# Shaping a nanobody against Imm1

The target is the immunity protein Imm1 from Kribbella solani, or possibly a single domain of it. Its binding site spans several strands and their neighbouring loops, a surface rich in acidic residues and dotted with arginines and aromatic rings.

Target sequence: MTFTISAYFGSDGYEMPVETEAGVSNFIAHLLAEAKKDADNNLAALYINERPKNERGLPDHEIRVGINPKLSAAALGFTDVDGSFYAQGKRDGDADVPYFSEGHDESFPPDSVVTVELIRKAIMEMLTTGKRATDVNWKSVY

Starting nanobody: QVQLVETGGGLVQPGGSLRLSCTASGFSSRFFFLTWYRQAPGKQRELVAVIRIAIDIANYTDSVRGRFTISRDNTKNMVYLQMNSLKPEDTAVYYCNVGRSSSWGQGTQVTVSS

In silico complex, binder last:
């Protein structure tokens, strides 16, 4: 892997390094475990550390991963200066699919349900390229 | 509990400008997002603009892109929506939110009419 990722959960600011295939597996297992304990903590934000920072010293992108076991759902999002995107997957009715992080939640479009394996592969690609994964059917959220 | 107070609405002619303000208290997350929504009579509340706090990047619904600008101040407890080139279809009650809070303020009415 040529790049590294920092993953953040909830509002407490815990950082989990995601640098290897085993690290990706640990991240997914941790997020799923948090989701089973408390529905308010099944959404994470991830950042590729080696990408350039903006003028304010902040990342130029944001990866969002949600796993909602109650709805048998998972989601993958990517935001940068080009827009806010989600990985298109299976449609789950007409309603947005919710994910939660300690009282702050995000909903994804109804056709956003992907597999955990798609999410794993996408993160592995981004660890290699430092760019938005290409083996994903991205749609604009807005 | 999150408390939201929207101000800055009013009556304006087409082509005019308004700046909406939002004071949000009772939240502490800094790596999620701040949003503006609007709701016209008889319609569902719709997203207008979002700013992702950790990256300071804004996204907009197509109907307002290029005309509206979402921002926040250095204190992270004030959110603004600068609305330029206003049109009659922008008439709505405007609401801010922190993430996807289930708590909503009273909103601020924007009316665009000649």

All structures and binding effects here come from a computer model, with nothing measured at the bench. Residues are numbered sequentially along each chain, without an antibody numbering scheme.

At the start, the nanobody's CDR1 loop lies against target G10, A45, H104 and E106. CDR2 covers a patch that includes target R56, E62 and V81, CDR3 meets target D105 and S107, and the framework reaches the target's terminal Y142. Each trial mutates the parent sequence, meaning the best design so far, and is ranked against it.

## CDR1 aromatics and the CDR2 loop

Problem: In trial 1, what does the CDR1 mutation F31->L do?

Solution: The ranking is about the same, so the parent sequence stays. Binder F31 rests on target G10 and A45, whereas leucine meets target H104 in a shifted pose. Binder F33 and R100 gain contacts with target D105, while R100 leaves target S107. The gains and losses appear to cancel.

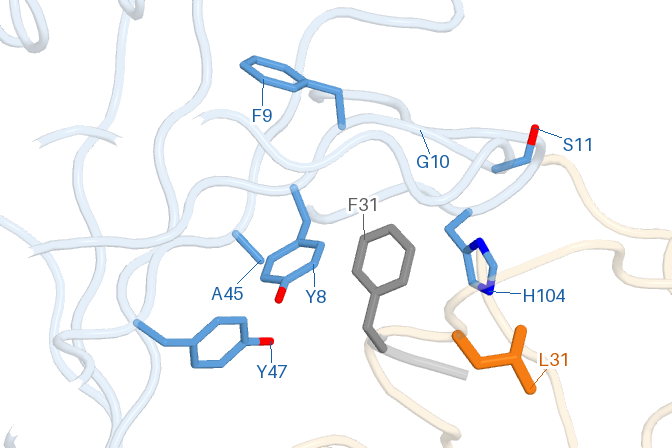
Binder F31->L near target G10, A45 and H104, with the old side chain in gray, the new one in orange and target residues in blue. Dashes in these pictures mark polar contacts in a single prediction; the description keeps to bonds found in a majority of the models.

Problem: Trial 2 lengthens an acidic CDR2 side chain with D56->E. How does it fare?

Solution: It ranks better, and E56 joins the parent sequence. Both acids form a salt bridge with target R56, but glutamate also lies against target L58. Its extra methylene probably lets it reach this nonpolar neighbour while keeping the charge pair. Elsewhere, binder N59 gains a hydrogen bond to the backbone of target V81, and binder R100 meets target D96.

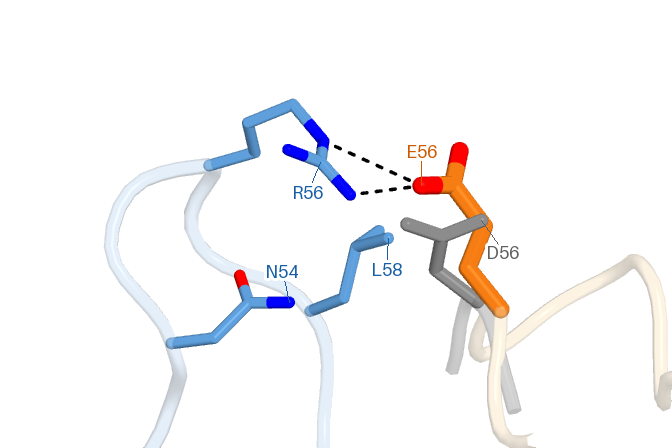
Binder D56->E beside target N54, R56 and L58.

Problem: What happens in trial 3, when F32->G removes a ring from CDR1?

Solution: The modelled interface improves, and G32 is carried forward. Phenylalanine leans on target H104, while glycine only grazes target R64 and E106. The new interactions come from its neighbours: the backbone of binder S28 hydrogen-bonds to target H104, and binder S29 and the R30 backbone hydrogen-bond to target E102.

A small, flexible residue plausibly lets CDR1 settle into this polar network. That seems to outweigh the packing lost by binder F33 and I55.

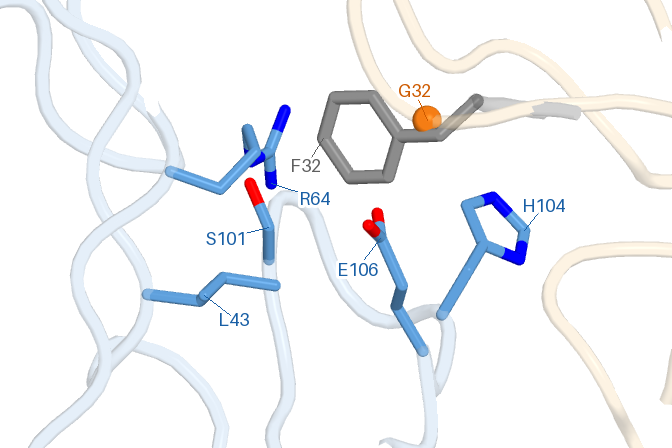
Binder F32->G among target R64, H104 and E106.

Problem: Trial 4 places an aromatic ring in CDR2 with I55->Y. What is the effect?

Solution: The design ranks far worse, and I55 stays. Isoleucine nestles against target P59, H61 and E62. With tyrosine, the model cannot place the nanobody reliably, so there are no new contacts to interpret. The longer, rigid side chain may simply not fit.

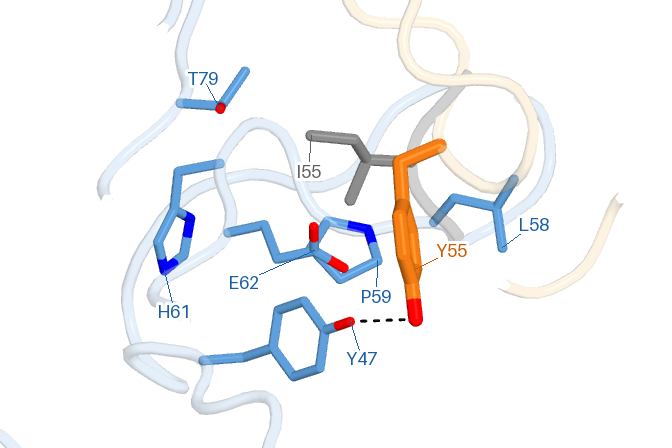
Binder I55->Y with target P59, H61 and E62.

## CDR1 around target E102

Problem: How does the CDR1 mutation S29->L rank in trial 5?

Solution: Far lower, so serine remains. Binder S29 hydrogen-bonds to target E102, which a leucine side chain cannot do, and L29 merely brushes target H104. The backbones of binder R30 and F31 also lose their hydrogen bonds to target E102. This suggests that the small hydroxyl helps position a whole stretch of the loop.

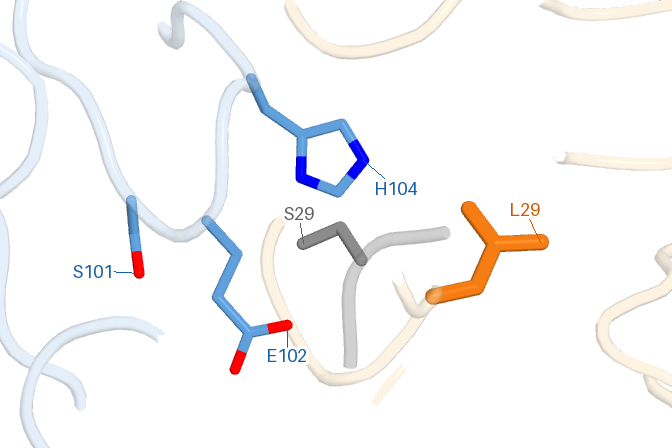
Binder S29->L near target S101, E102 and H104.

Problem: Trial 6 puts another glycine in CDR1 with F31->G. What follows?

Solution: The modelled interface deteriorates, and F31 is retained. In the current parent sequence, its ring sits against target Y8, A45, Y47 and E102. Glycine makes only glancing contact with target R64 and H104, and binder S29 and R30 lose hydrogen bonds to target E102. Hydrophobic bulk seems useful here, which also fits the neutral result for leucine in the starting design.

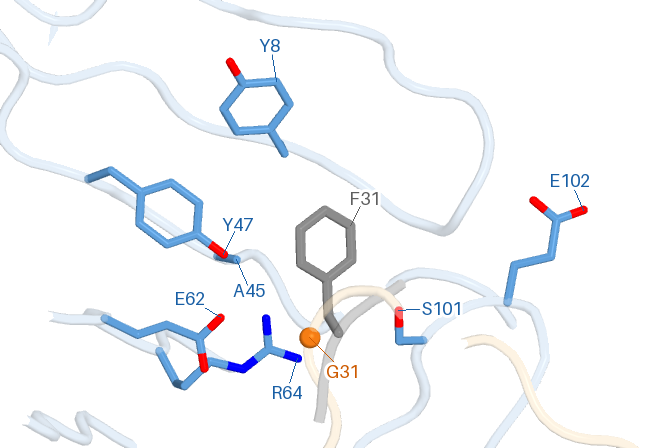
Binder F31->G with target Y8, A45, Y47 and E102.

## CDR2 from target R56 to Y142

Problem: In trial 7, E56->I swaps a CDR2 charge for a branched hydrocarbon. Where does it rank?

Solution: It ranks far worse and is dropped. Binder E56 pairs with target R56 and touches target L58, but the mutant yields no dependable binding geometry. Isoleucine could in principle pack against a leucine, yet it cannot form the salt bridge, which may be part of the cost.

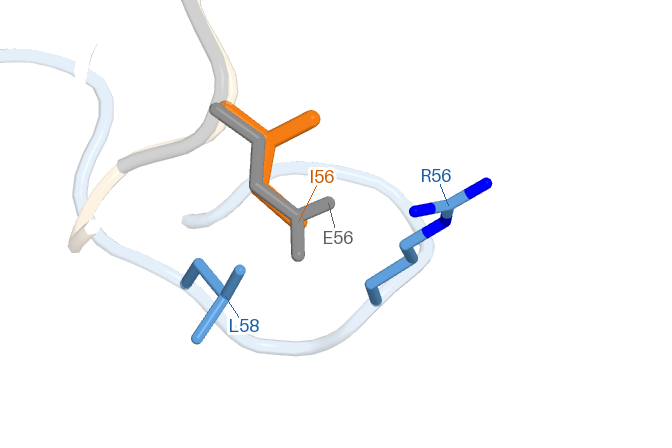
Binder E56->I beside target R56 and L58.

Problem: What does E56->G do at the same position in trial 8?

Solution: This design ranks lower, and E56 stays. The glycine backbone hydrogen-bonds to target R56, but the salt bridge and the contact with target L58 disappear. Over in CDR1, binder R30 also loses a salt bridge with target E102.

Glycine may do less harm than isoleucine because its flexible backbone can still engage the arginine. Of the residues tried here, the longer acid ranks highest.

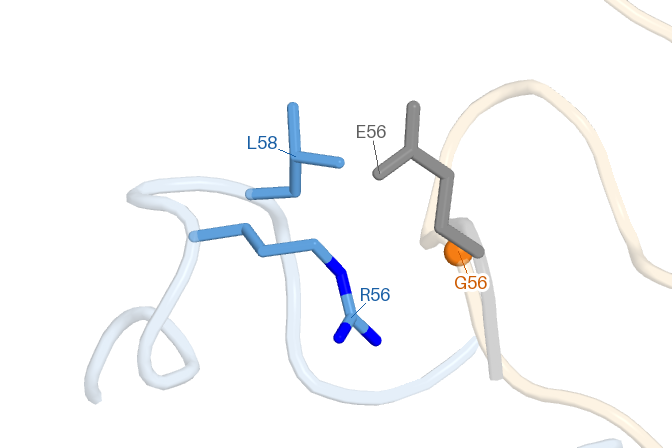
Binder E56->G beside target R56 and L58.

Problem: Trial 9 trims the end of CDR2 with N59->G. How does the interface respond?

Solution: The ranking holds roughly steady, and the parent sequence keeps N59. Asparagine touches target G83 and hydrogen-bonds to target S84, while glycine only skims target Y142. Binder I55 regains contact with target T79, perhaps in compensation. A hydrogen bond seen in a model is not necessarily one the design depends on.

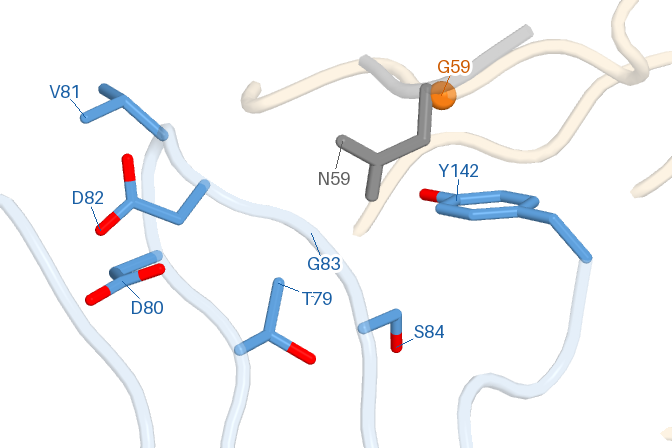
Binder N59->G near target G83, S84 and Y142.

Problem: What comes of V50->L in trial 10, a slightly longer side chain at the base of CDR2?

Solution: The design ranks far better, and L50 enters the parent sequence. Valine lies against target Y142, whereas L50 hydrogen-bonds to it through the binder backbone. The backbone of binder N59 also bonds to that tyrosine, binder L47 gains contact with target V141, and binder R52 settles against target R64.

Since leucine's side chain cannot make hydrogen bonds, the benefit is probably indirect. Its shape may seat the end of the target chain more snugly against the nanobody.

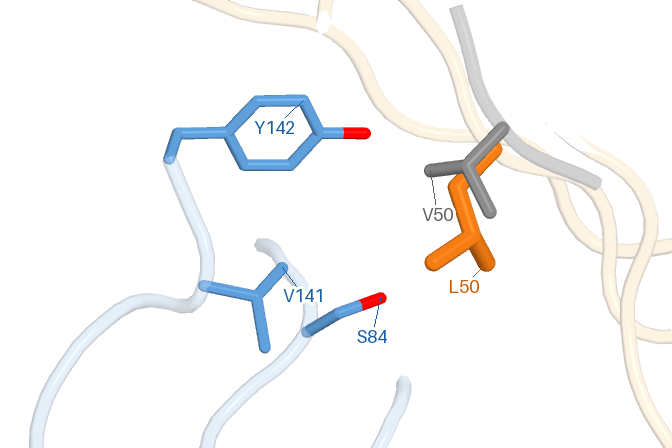
Binder V50->L with target S84, V141 and Y142.

Problem: Trial 11 removes a positive charge from CDR2 with R52->S. What is the result?

Solution: The ranking is essentially unchanged, so R52 remains. The arginine forms salt bridges with target E62 and E106 and touches target R64 and T79, while serine finds no lasting partner. Binder R52 also sits close to the like charge of target R64, so relief from repulsion may offset the lost attraction. The contacts alone do not settle this.

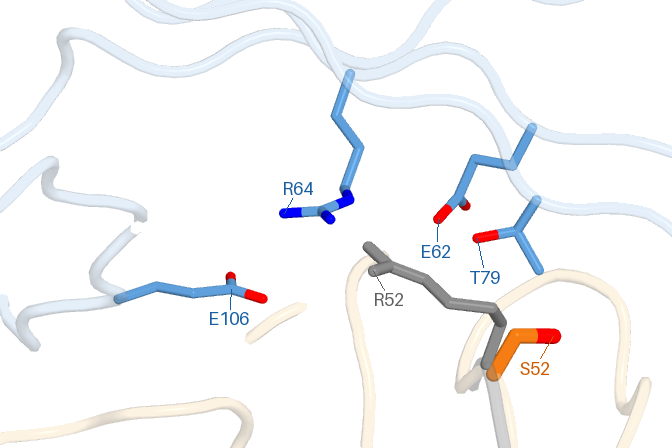
Binder R52->S among target E62, R64, T79 and E106.

## CDR1 along target S101 to E106

Problem: In trial 12, S29->T keeps the CDR1 hydroxyl and adds a methyl group. How does it compare?

Solution: The modelled interface deteriorates sharply, and S29 stays. Serine's hydrogen bond to target E102 is lost, and threonine makes no consistent contact in its place. Binder F31 also slips off target Y47. A hydroxyl alone seems insufficient, perhaps because threonine's branch alters the local backbone or turns the hydroxyl away.

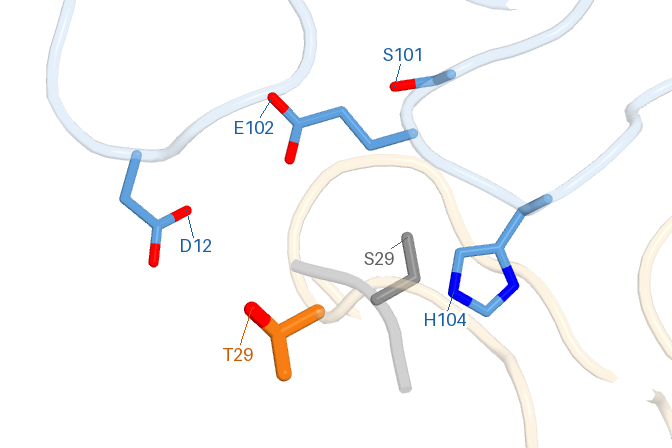
Binder S29->T near target D12, S101, E102 and H104.

Problem: What happens when G32->Y returns a ring to CDR1 in trial 13?

Solution: The design ranks far lower, so glycine is kept. Tyrosine presses against target S101 and E106, where G32 scarcely reaches the target, and binder N59 loses a hydrogen bond to target Y142. More direct contact at position 32 does not help. Both phenylalanine and tyrosine rank below glycine, suggesting that the loop needs space or flexibility here.

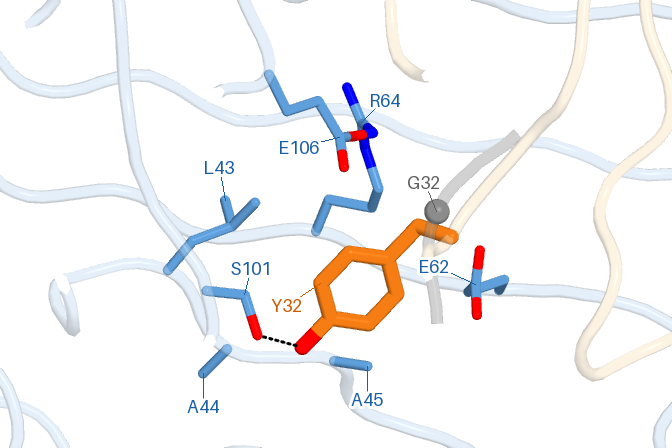
Binder G32->Y with target R64, S101 and E106.

Problem: Trial 14 repeats S29->L, now with L50 in the parent sequence. How does it rank in this setting?

Solution: Far worse again, and it is discarded. Leucine gives up the hydrogen bond to target E102 and finds no stable contact. Binder F27 leaves target H104, binder L47 leaves target V141, and the L50 backbone loses its bond to target Y142. A change in CDR1 appears able to unsettle other parts of the interface.

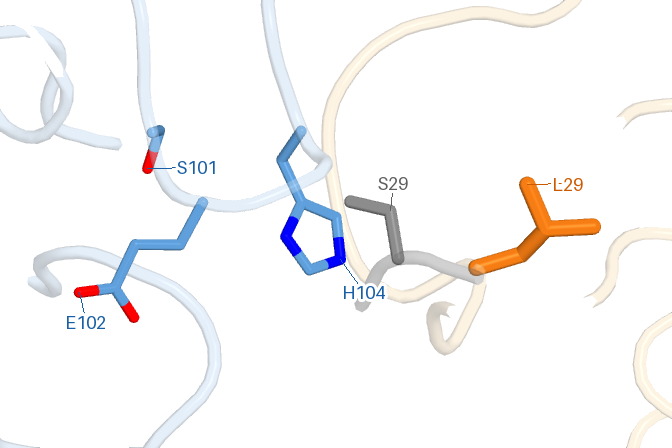
Binder S29->L beside target S101, E102 and H104.

## The base of CDR2 and the target's tail

Problem: Trial 15 brings a positive charge to the base of CDR2 with L50->R. What does it do?

Solution: The modelled interface deteriorates greatly, and L50 stays. Arginine hydrogen-bonds to target S84 and lies against target Y142, but the backbone bond to that tyrosine is gone. Binder L47 loses target V141, and binder F33 loses target E106. Although the site is acidic overall, this corner seems to prefer a nonpolar side chain, with leucine fitting better than valine.

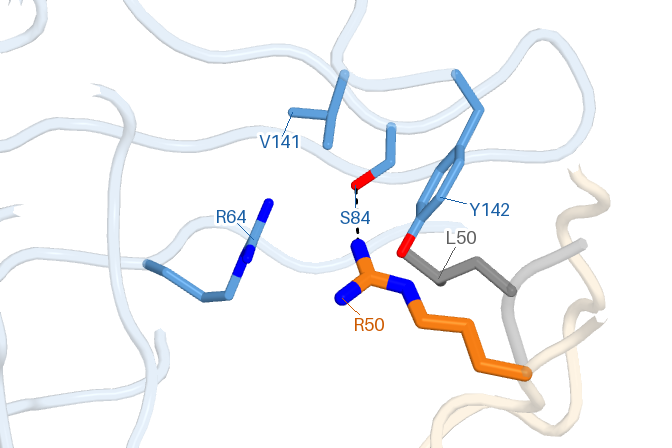
Binder L50->R near target R64, S84, V141 and Y142.

## The whole interface

The best design carries F32->G, V50->L and D56->E. It ranks far better than the starting nanobody, and its interface is predicted with confidence.

Final sequence: QVQLVETGGGLVQPGGSLRLSCTASGFSSRFGFLTWYRQAPGKQRELVALIRIAIEIANYTDSVRGRFTISRDNTKNMVYLQMNSLKPEDTAVYYCNVGRSSSWGQGTQVTVSS

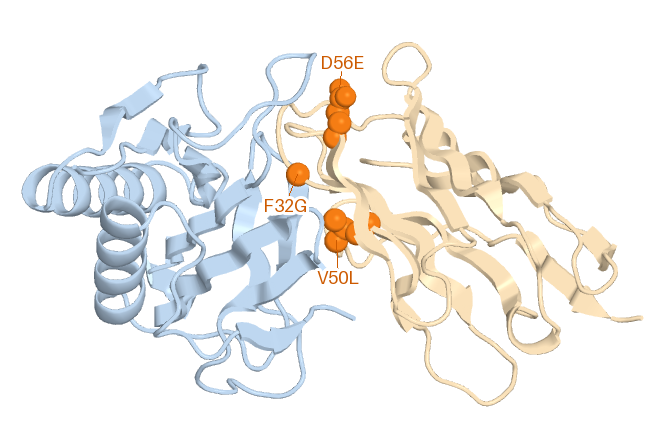
The final complex, with the target in pale blue, the binder in pale orange and the side chains that differ from the start as orange spheres.

## What Imm1 wants from a binder

In CDR1, the predictions favor a loop that can hydrogen-bond around target E102 and H104. That means serine at binder position 29, hydrophobic bulk at 31 to cover target Y8, A45 and Y47, and glycine at 32.

In CDR2, they favor leucine at binder position 50 beside target Y142, isoleucine at 55 against target P59, H61 and E62, and glutamate at 56 to reach both target R56 and L58. Binder R52 and N59 look well connected, yet each tolerates a much smaller residue, although N59 is tested only before L50 arrives. Binder R100 in CDR3 forms a salt bridge with target D96, but no trial probes its importance.

The predictions argue against leucine or threonine at binder position 29, glycine at 31, an aromatic ring at 32, arginine at 50, tyrosine at 55 and loss of the acid at 56. Broadly, they favor side chains that help their neighbours meet the target, even when those side chains make little contact themselves.